Editing an antibody Fv against a Bacteroidota nucleotidyltransferase domain-containing protein

The target is a nucleotidyltransferase domain-containing protein from Bacteroidota, possibly just one domain of it: MNQFGLSDQNMKEITEVLERYPQVHKAVIYGSRATGTYRPGSDIDLTLFGDESLTRDVLLMIMSDIEDTWIPHFVDLSIFDHIQNEALKEKISRQGKVFYEKKKMDSAARADQSA

The starting Fv, numbered sequentially along each chain, with its residues marked heavy or light and the target's left unmarked: VH: EVQLQQSGAELVKPGASVKLSCTASGFTYKNFIIHWVKQRPEQGLEWIGRIFTSTGDTKYDPKFQGKATITADTSSNTAYLQLSSLTSEDTAVYYCARASFRGYWGQGTTLTVSS VL: DIVLTQSQKFMSTSVGDRVSVTCKASQNIDYEWAWYQQKPGQSPKALIASENARASGVPDRFTGSGSGTDFTLTISNVQSEDLAEYFCQQWYSGLGTFGGGTKLEIK

Predicted starting complex, target first:
């Protein structure tokens, strides 16, 4: 169990999805799992970072894949730059923790993994 | 509503190959993670592997490497399970599943390998 | 390789009873487990995972418990529609290994 109350395999189930989307540069976990106040079954609150290619359509594709994982917890996804609630954005900036960062890969390795 | 429709029953000879299909309908987005599961009465359920239909990325149980090949065609919302060098051990019902914990399973395809 | 053992292949119970189906893993699988139900003539479907995460439509009389190597599906107030085979699964390894199944009969 890590600081978020998630096992290595819990993390891997989600990060394997995120890795399939080059539009996602970073994911930040916030809420109770980021502050350590979670209970068994608490949601996983994630917000995604990327450039203009990270669109709402891409978000919905990611949500669809995450729902197809073995993760039993609800994963609440958003795109940080699309969040309208400024208080929430400040909370994420203050309390959020890096959950995933895109690795820089050479062109050959990236081509083998991209569809 | 949401469905996974599998191809019909197959009767094939030992040594042949077969390709089973699983078509998704009723979903908002076309990307899925599709799992394949084998069931024989005396052996219960055996997980074969899964595919990210968005990228074609696969993972297999080692017992099925060299036996099973999972592919997908996103234009038709269809995943495939190809089984090679068929023997009587391959006689089984084969299921596809999406969101294996959250419960979208196909109806199963019966494969009979008989001389 | 992680092996899941369901030591009882068959169990018999009565409507209204409480029954427990057990599963033992060959090594620690933490909380990465689930239970599936397969009624006669139907495809399997998910029931419950760790921390009592129930699949949609599964009543709260189905509960799951345990971690590490020993885990249990408990059905309280058994109903006639609970006639099924029950399979445990682990995904701790990133592979979806199933147990051998336990067939529950209702008198």
């Amino acid at each position: 169990m890590n600081q978020f109350g998630l096992s290595d395999q819990n993390m891997k189930e989600i990060t394997e999805v995120l890795e399939r989307y080059p539009q996602v540069h970073k994911a930040v976990i916030y809420g109770s799992r980021a502050t350590g106040t979670y209970r068994p079954g608490s949601d996983i609150d994630l917000t995604l970072f990327g450039d203009e290619s990270l669109t709402r359509d891409v978000l919905l594709m990611i949500m669809s894949d995450i729902e197809d994982t073995w993760i039993p917890h609800f994963v609440d996804l958003s795109i940080f730059d699309h969040i309208q609630n400024e208080a929430l954005k400040e909370k994420i900036s203050r309390q959020g923790k890096v959950f995933y960062e895109k690795k820089k890969m050479d062109s050959a390795a990236r081509a083998d993994q991209s569809a | 509503e949401v469905q996974l429709q599998q191809s019909g029953a197959e009767l094939v000879k030992p040594g042949a190959s077969v390709k089973l299909s699983c078509t998704a309908s009723g979903f908002t987005y076309k990307n899925f993670i599709i799992h394949w599961v084998k069931q024989r009465p005396e052996q219960g359920l055996e997980w074969i592997g899964r595919i990210f239909t968005s990228t074609g990325d696969t993972k297999y149980d080692p017992k099925f490497q060299g036996k099973a090949t999972i592919t997908a065609d996103t234009s038709s919302n269809t995943a495939y399970l190809q089984l090679s060098s068929l023997t009587s051990e391959d006689t089984a019902v084969y299921y596809c599943a999406r969101a294996s914990f959250r419960g979208y399973w196909g109806q199963g395809t019966t494969l009979t390998v008989s001389s | 390789d992680i092996v899941l053992t369901q030591s009882q292949k068959f169990m018999s119970t009565s409507v209204g009873d409480r029954v427990s189906v057990t599963c033992k893993a060959s090594q620690n699988i933490d909380y990465e487990w689930a239970w599936y139900q397969q009624k006669p003539g139907q495809s399997p479907k998910a029931l419950i995972a760790s921390e009592n995460a129930r699949a949609s439509g599964v009543p709260d009389r189905f509960t799951g418990s345990g971690s590490g190597t020993d885990f249990t599906l408990t059905i309280s107030n058994v109903q006639s529609e609970d006639l099924a085979e029950y399979f445990c699964q682990q995904w701790y390894s990133g592979l979806g290994t199933f147990g051998g199944g336990t067939k529950l009969e209702i008198k």

All structures and effects on binding described here are computed predictions, not measurements.

1. The first round is heavy Ala99Lys + light Tyr31Gly. The alanine, in CDR-H3, only grazes Asp68, while the tyrosine, in CDR-L1, rests against Met1. The binder bearing both edits is predicted to underperform the starting design, which remains the incumbent. The lysine reaches Asp68, Thr69 and Trp70 and hydrogen-bonds to the backbone of the last two, but the glycine lets go of Met1, and light Glu32 loses its hydrogen bond to Asn10. The light-chain losses may outweigh the new contacts, though the two edits cannot be judged separately.

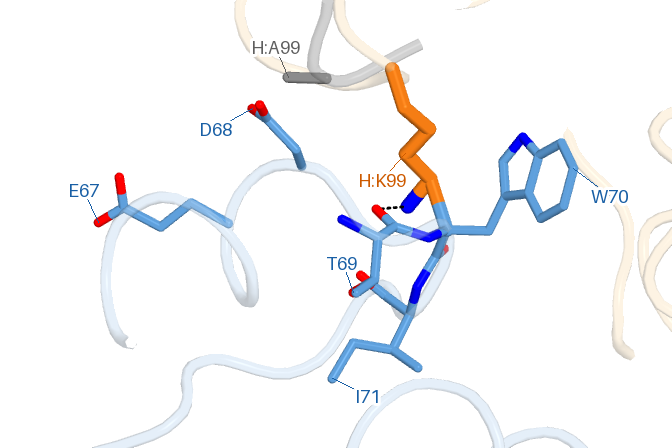
Heavy Ala99Lys beside target residues Glu67 to Ile71, with the old side chain in gray, the new one in orange and the target in blue. Each close-up shows one of several predicted models, with close polar atoms joined by dashes; some don't hold up in repeat predictions, and the text doesn't count them.

2. Heavy Asn31Trp replaces a CDR-H1 residue that hydrogen-bonds to Tyr21, Asp65 and the backbone of Met61, lies against Met61, and bonds to Ser64 through its own backbone. Taken on its own, the edit appears to disfavor binding strongly in the model. Tryptophan keeps the Met61 packing and the Ser64 bond but none of the other hydrogen bonds, and farther off the salt bridge from heavy Lys59 to Glu16 breaks. An indole is probably too bulky for this polar niche.

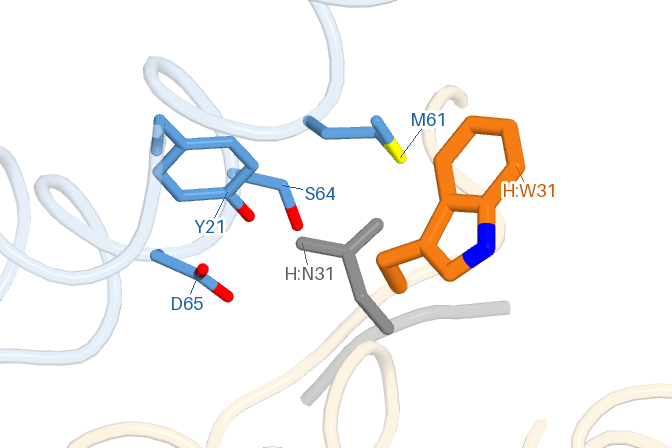
Heavy Asn31Trp with target Tyr21, Met61, Ser64 and Asp65.

3. Heavy Asn31Arg + heavy Ser100Gly changes the same asparagine, along with a CDR-H3 serine that brushes Asp68. Put simply, the pair is predicted to make this binder stick much less tightly. Arginine might have paired with Asp65, yet it retains only the Met61 packing, and the glycine makes just glancing contacts. The lost hydrogen bonds suggest that a long side chain fits heavy 31 poorly, although the glycine may share the blame.

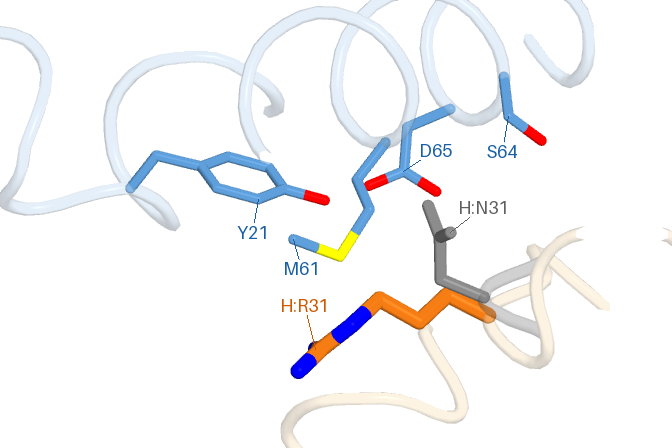
Heavy Asn31Arg with target Tyr21, Met61, Ser64 and Asp65.

4. Next is heavy Asp57Gln + light Tyr92Leu. The aspartate, in CDR-H2, lies against Arg20 and forms a salt bridge with it; the tyrosine, in CDR-L3, skims Gln9. This variant's predicted affinity sinks far below the incumbent's. Glutamine finds no lasting partner, heavy Phe52 slips off Val17, and the leucine stays as peripheral as the tyrosine was. Removing the negative charge facing Arg20 is the likeliest cause, though it is not tested alone.

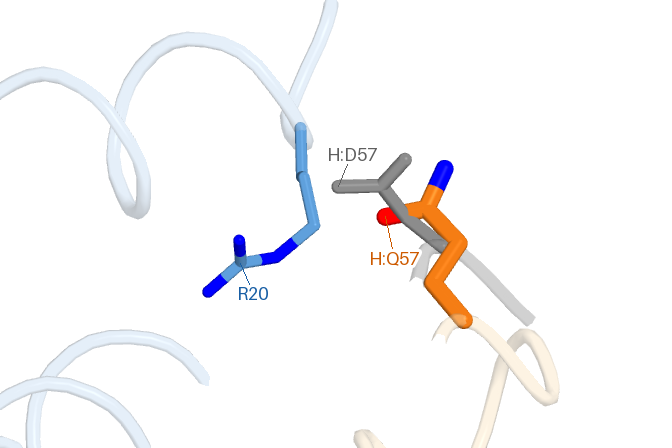
Heavy Asp57Gln with target Arg20.

5. Heavy Phe52Leu changes the CDR-H2 ring that sits on Val17 and Arg20. The binder bearing it is predicted to underperform the incumbent by a wide margin. The model cannot place this variant reliably, so there are no new contacts to interpret. Leucine is hydrophobic too, but it may lack the reach and flat face needed to cover a valine and an arginine at once.

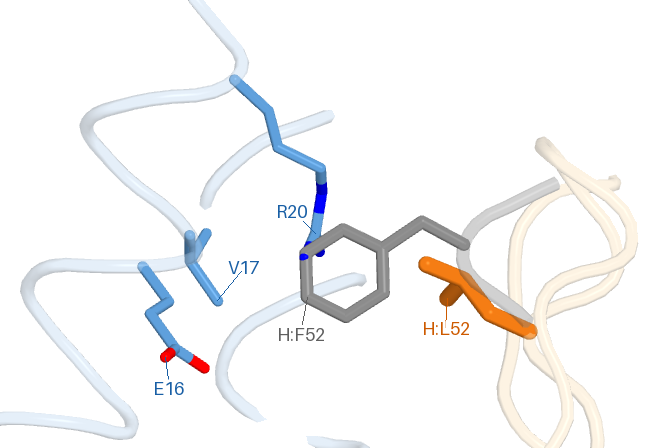
Heavy Phe52Leu with target Glu16, Val17 and Arg20.

6. In heavy Ile33His + light Tyr92Gln, the CDR-H1 isoleucine nestles against Asp65 and Asp68, with its backbone hydrogen-bonded to Asp68, and the tyrosine is the one skimming Gln9. Taken together, the edits appear to disfavor predicted binding strongly. Again no trustworthy arrangement emerges. I suspect the histidine, since it replaces the more deeply engaged residue, but the pair does not establish that.

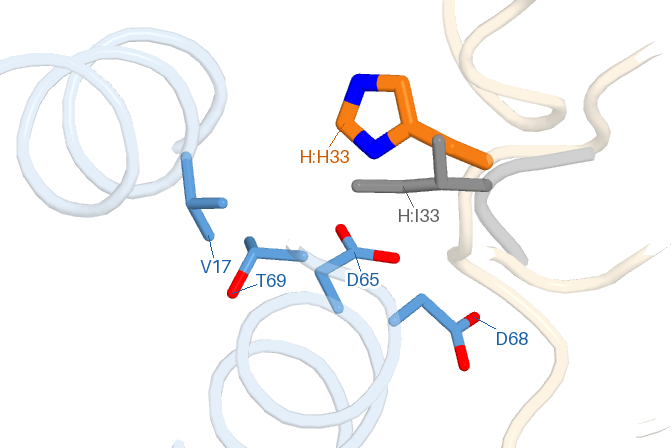
Heavy Ile33His, overlaid on the earlier design's pose, with target Val17, Asp65, Asp68 and Thr69.

7. Heavy Thr55Asp alters a CDR-H2 threonine that leans on Arg20. Put simply, the edit is predicted to make this binder stick more tightly, and the variant becomes the incumbent. Aspartate keeps the packing and adds a salt bridge, so Arg20 now has two acidic partners, heavy Asp55 and heavy Asp57. That charge pairing is the likely source of the gain. CDR-H1 also adjusts: the backbone of heavy Phe32 picks up a hydrogen bond to Asp65, while heavy Asn31 drops its bonds to Asp65 and the Met61 backbone.

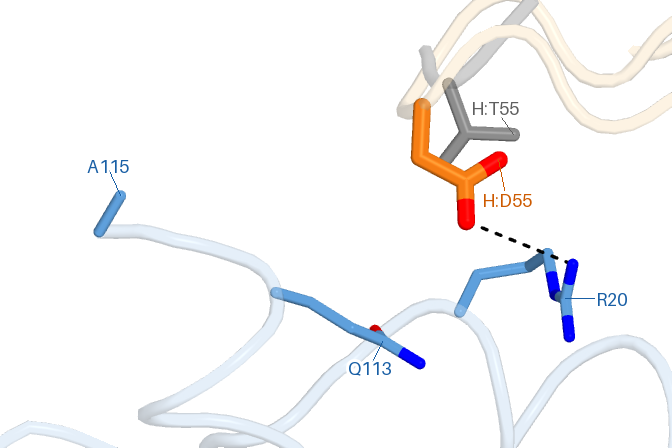
Heavy Thr55Asp with target Arg20, Gln113 and Ala115.

8. Heavy Arg98Thr + light Ser93Gly replaces a CDR-H3 arginine that lies along Asp68 in a salt bridge, and a CDR-L3 serine at the fringe of Gln9. The variant's predicted affinity falls far below the incumbent's. Its placement on the target is too uncertain to read. Threonine has neither the charge nor the length to replace that bridge, a plausible explanation, though the glycine could also loosen its loop.

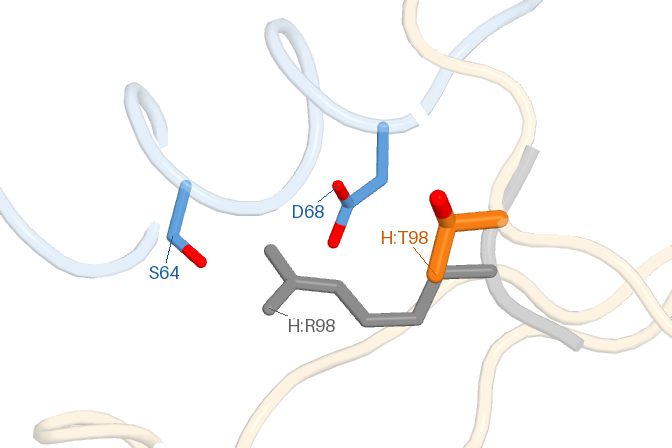
Heavy Arg98Thr with target Ser64 and Asp68.

9. Heavy Phe52Ile returns to the ring, which in the incumbent covers Glu16 as well as Val17 and Arg20. The binder bearing this edit is predicted to do far worse than the incumbent. Isoleucine reaches only Arg20, and the losses spread to the heavy Arg50 salt bridge with Glu16 and the CDR-H1 hydrogen bonds to Tyr21 and Asp65. Together with the leucine result, this suggests that a smaller aliphatic group cannot stand in for the ring against this helix.

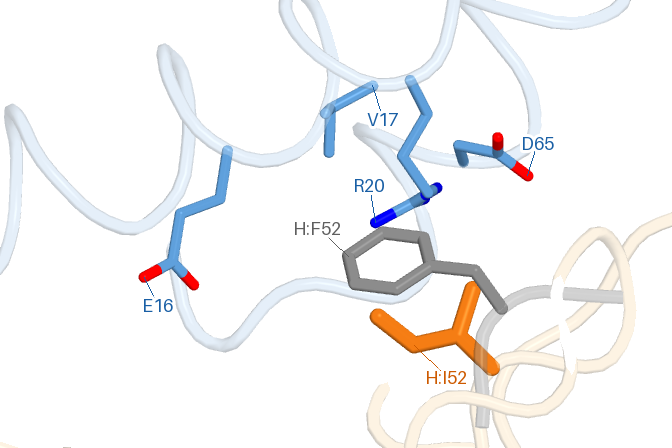
Heavy Phe52Ile with target Glu16, Val17, Arg20 and Asp65.

10. This round is heavy Asn31Ser + light Tyr92His. The asparagine now hydrogen-bonds to Tyr21, touches Met61 and holds Ser64 through its backbone; the tyrosine still skims Gln9. As a pair, the edits appear to favor binding in the model, and both join heavy Asp55 in the new incumbent. Serine keeps all three contacts and restores a hydrogen bond to Asp65. The histidine remains marginal, while light Glu32 trades its Asn10 bond for packing against Gln9. A small hydroxyl group plausibly suits the niche where tryptophan and arginine lost their hold, but neither edit can take the credit alone.

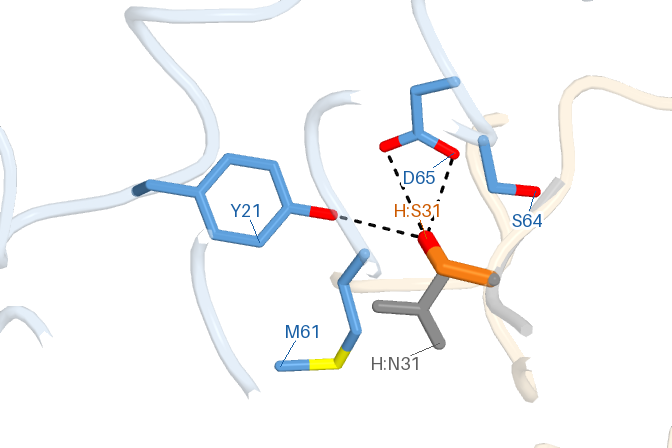
Heavy Asn31Ser with target Tyr21, Met61, Ser64 and Asp65.

11. Heavy Ile33Pro changes the isoleucine that contacts Asp65 and Asp68 and hydrogen-bonds to Asp68 through its backbone. Put simply, the model expects this binder to stick much less tightly. Proline still touches both aspartates, but it has no amide hydrogen to donate, and the backbone bond disappears. So do the bonds from heavy Ser31 to Tyr21 and heavy Phe32 to Asp65, and the heavy Arg50 bridge to Glu16. A new salt bridge from heavy Lys30 to the target's Asp57 does not appear to compensate for the disturbed loop.

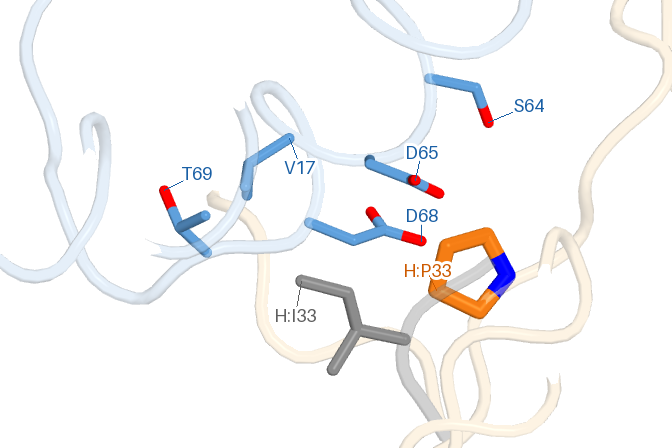
Heavy Ile33Pro with target Val17, Ser64, Asp65, Asp68 and Thr69.

12. Light Ser50Phe replaces a CDR-L2 serine that just brushes Pro72. The variant's predicted affinity drops far below the incumbent's. Locally the ring looks comfortable, touching Pro40, Gly41, Pro72 and His73. Across the interface, however, heavy Phe52 leaves Glu16, heavy Asp55 no longer packs against Arg20, and heavy Lys59 comes close to the like-charged Lys12. The added bulk may tilt the Fv, gaining contact at one edge at the expense of CDR-H2.

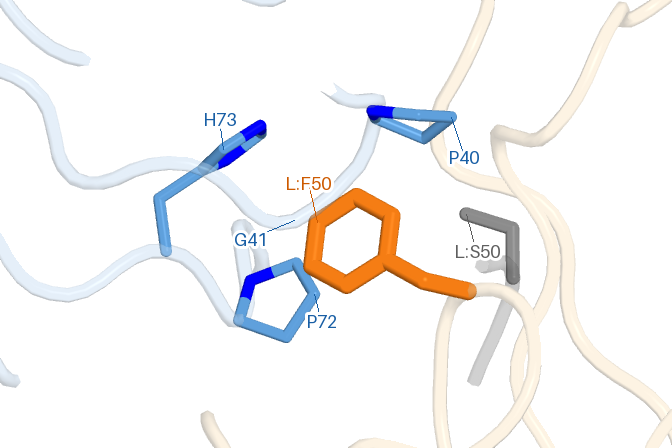
Light Ser50Phe with target Pro40, Gly41, Pro72 and His73.

13. Heavy Ile33Tyr is another substitution of the isoleucine set against Asp65 and Asp68. The binder bearing it falls well short of the incumbent in the prediction. Tyrosine keeps both Asp68 interactions and hydrogen-bonds to Arg20, but gives up Asp65. Heavy Ser31 loses Tyr21 and Met61, heavy Tyr29 loses Leu60, and heavy Asp57 ends up near the like-charged Glu16. The ring probably pushes CDR-H1 off its helix, so an intact backbone bond seems insufficient without a side chain that fits.

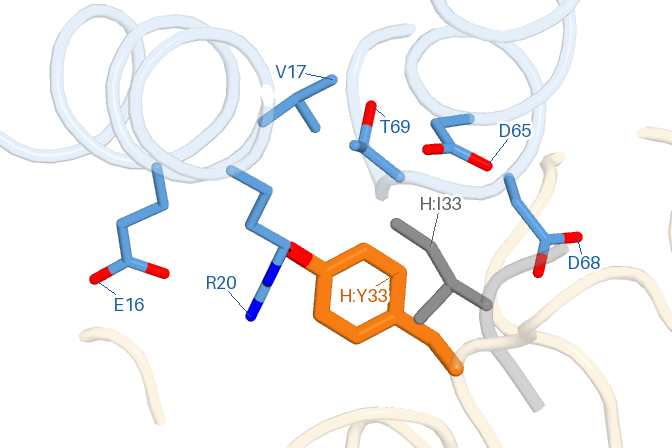
Heavy Ile33Tyr with target Glu16, Val17, Arg20, Asp65, Asp68 and Thr69.

14. Heavy Ala99Gly removes a methyl group that, in the incumbent, rests on Trp70. Taken on its own, the edit appears to be binding-neutral in the model, and the incumbent stays. Glycine loses Trp70 and only grazes Asp68. The methyl probably adds little because heavy His35, heavy Trp47 and light Trp91 already surround that tryptophan.

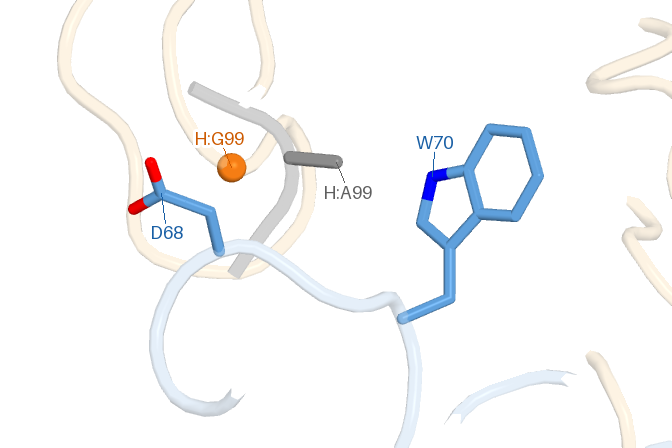
Heavy Ala99Gly with target Asp68 and Trp70.

15. Heavy Lys59Val changes the CDR-H2 lysine that forms a salt bridge with Glu16. Put simply, the edit is predicted to make this binder stick less tightly. Valine makes no persistent contact, heavy Phe52 comes away from Glu16, and heavy Arg50 sits close to the like-charged Arg20. The lysine's charge seems to help even though Glu16 has another partner in heavy Arg50.

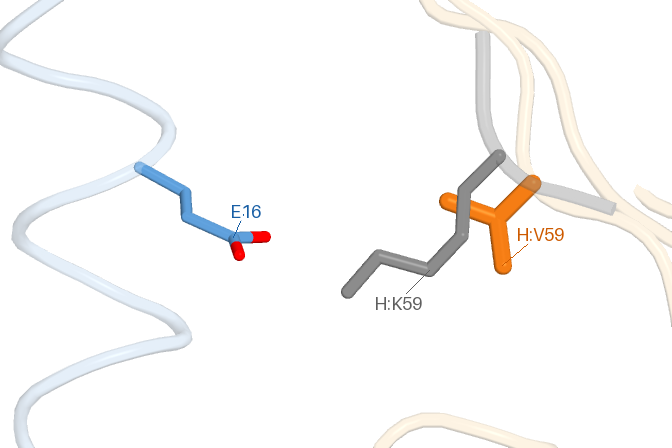
Heavy Lys59Val with target Glu16.

16. Heavy Ile33Lys + heavy Phe52Gln replaces both the isoleucine on Asp65 and Asp68 and the ring on Glu16, Val17 and Arg20. This variant's predicted affinity lands far below the incumbent's. Lysine holds Asp68 but forms no salt bridge with either aspartate, glutamine touches only Arg20, and heavy Ser31 loses Tyr21, Met61 and Ser64. Either edit could be responsible. Nearby acids evidently do not guarantee a lysine a partner, and both sites seem to depend on nonpolar shape.

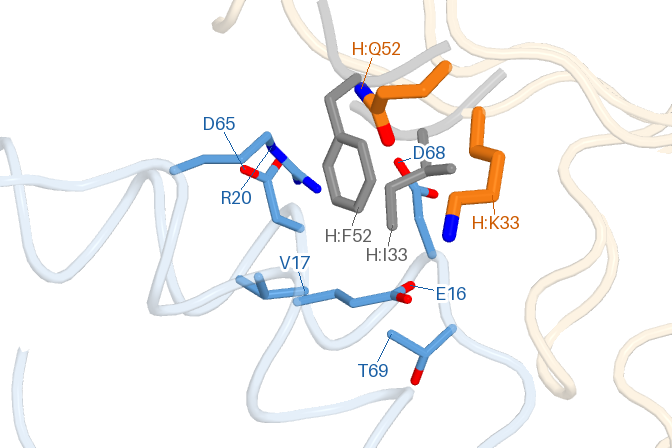
Heavy Ile33Lys + heavy Phe52Gln with target Glu16, Val17, Arg20, Asp65, Asp68 and Thr69.

17. Light Gly94Tyr adds a side chain to a CDR-L3 position that lightly touches Gln9 and Trp70. The binder bearing it is predicted to underperform the incumbent badly. The tyrosine settles on no target residue, and the only other change is that heavy Tyr29 gains Met61, so the contacts do not explain the drop. The loop may need a backbone conformation that glycine adopts more easily.

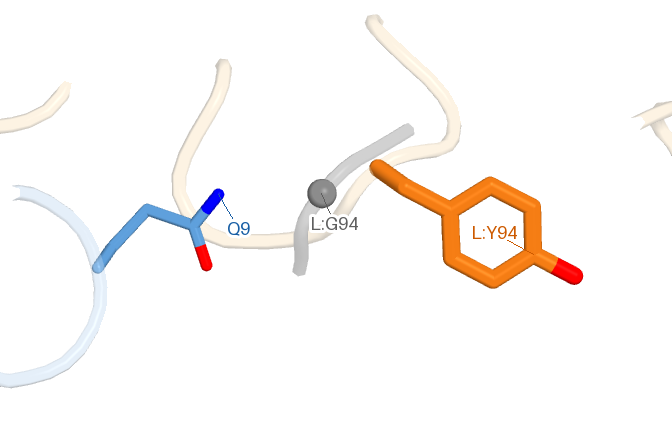
Light Gly94Tyr with target Gln9.

18. In heavy Asp57Glu + heavy Ser100Asp, the aspartate is one of the two salt-bridged to Arg20, and the serine now touches Asp68 and hydrogen-bonds to the Glu67 backbone. Together the edits appear binding-neutral in the model, and neither is carried forward. Glutamate preserves both the packing and the bridge to Arg20, whereas heavy Asp100 has no stable contact and light Trp91 loses Ile71. Set beside the glutamine variant, this suggests that charge matters more than length at heavy 57. The serine's contacts look dispensable, unless the two edits offset each other.

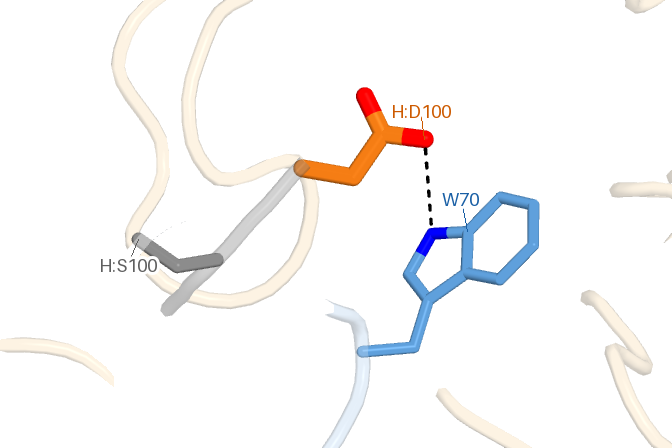
Heavy Ser100Asp with target Trp70, the old binder overlaid on the new pose.

The best design carries heavy Asn31Ser + heavy Thr55Asp + light Tyr92His. It is predicted to bind far better than the starting Fv, with a confidently modelled interface, and its sequence is: VH: EVQLQQSGAELVKPGASVKLSCTASGFTYKSFIIHWVKQRPEQGLEWIGRIFTSDGDTKYDPKFQGKATITADTSSNTAYLQLSSLTSEDTAVYYCARASFRGYWGQGTTLTVSS VL: DIVLTQSQKFMSTSVGDRVSVTCKASQNIDYEWAWYQQKPGQSPKALIASENARASGVPDRFTGSGSGTDFTLTISNVQSEDLAEYFCQQWHSGLGTFGGGTKLEIK

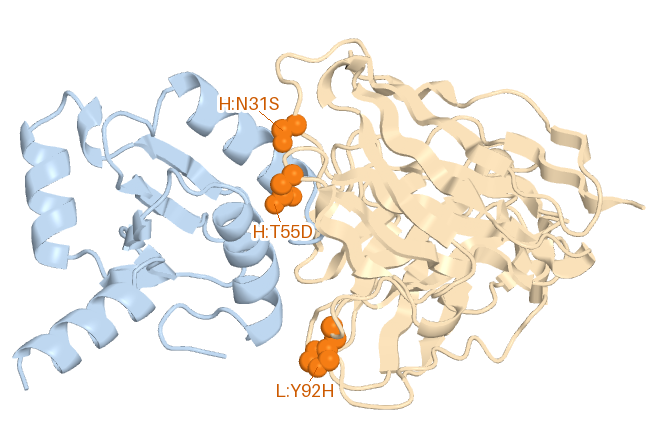
The whole final complex, with the target in pale blue, the binder in pale orange and the side chains that differ from the start as orange spheres.

The predictions favor a binder that matches the charges on the target's Glu16–Arg20 helix. Arg20 is best met by acids at heavy 55 and 57, where glutamate also seems acceptable at 57, and Glu16 by the bases heavy Arg50 and Lys59. Heavy 52 should keep its aromatic ring over Glu16, Val17 and Arg20.

Along the Leu60–Asp68 helix, they favor a small hydrogen-bonding residue such as serine at heavy 31, isoleucine with its free backbone amide at heavy 33, and probably arginine at heavy 98 to pair with Asp68. Trp70 and Pro72 are held by the rings of heavy His35, Trp47 and Phe101 and light Trp91, although no edit tests these. Heavy 99 tolerates glycine, and heavy 100 may also have some freedom.

The changes to avoid are neutralizing the charged pairs, shrinking heavy 52, putting proline at heavy 33, and adding bulk at heavy 31, heavy 33, light 50 or light 94. In these models, extra local contacts do not pay when they disturb the hold of CDR-H1 and CDR-H2 on the two helices.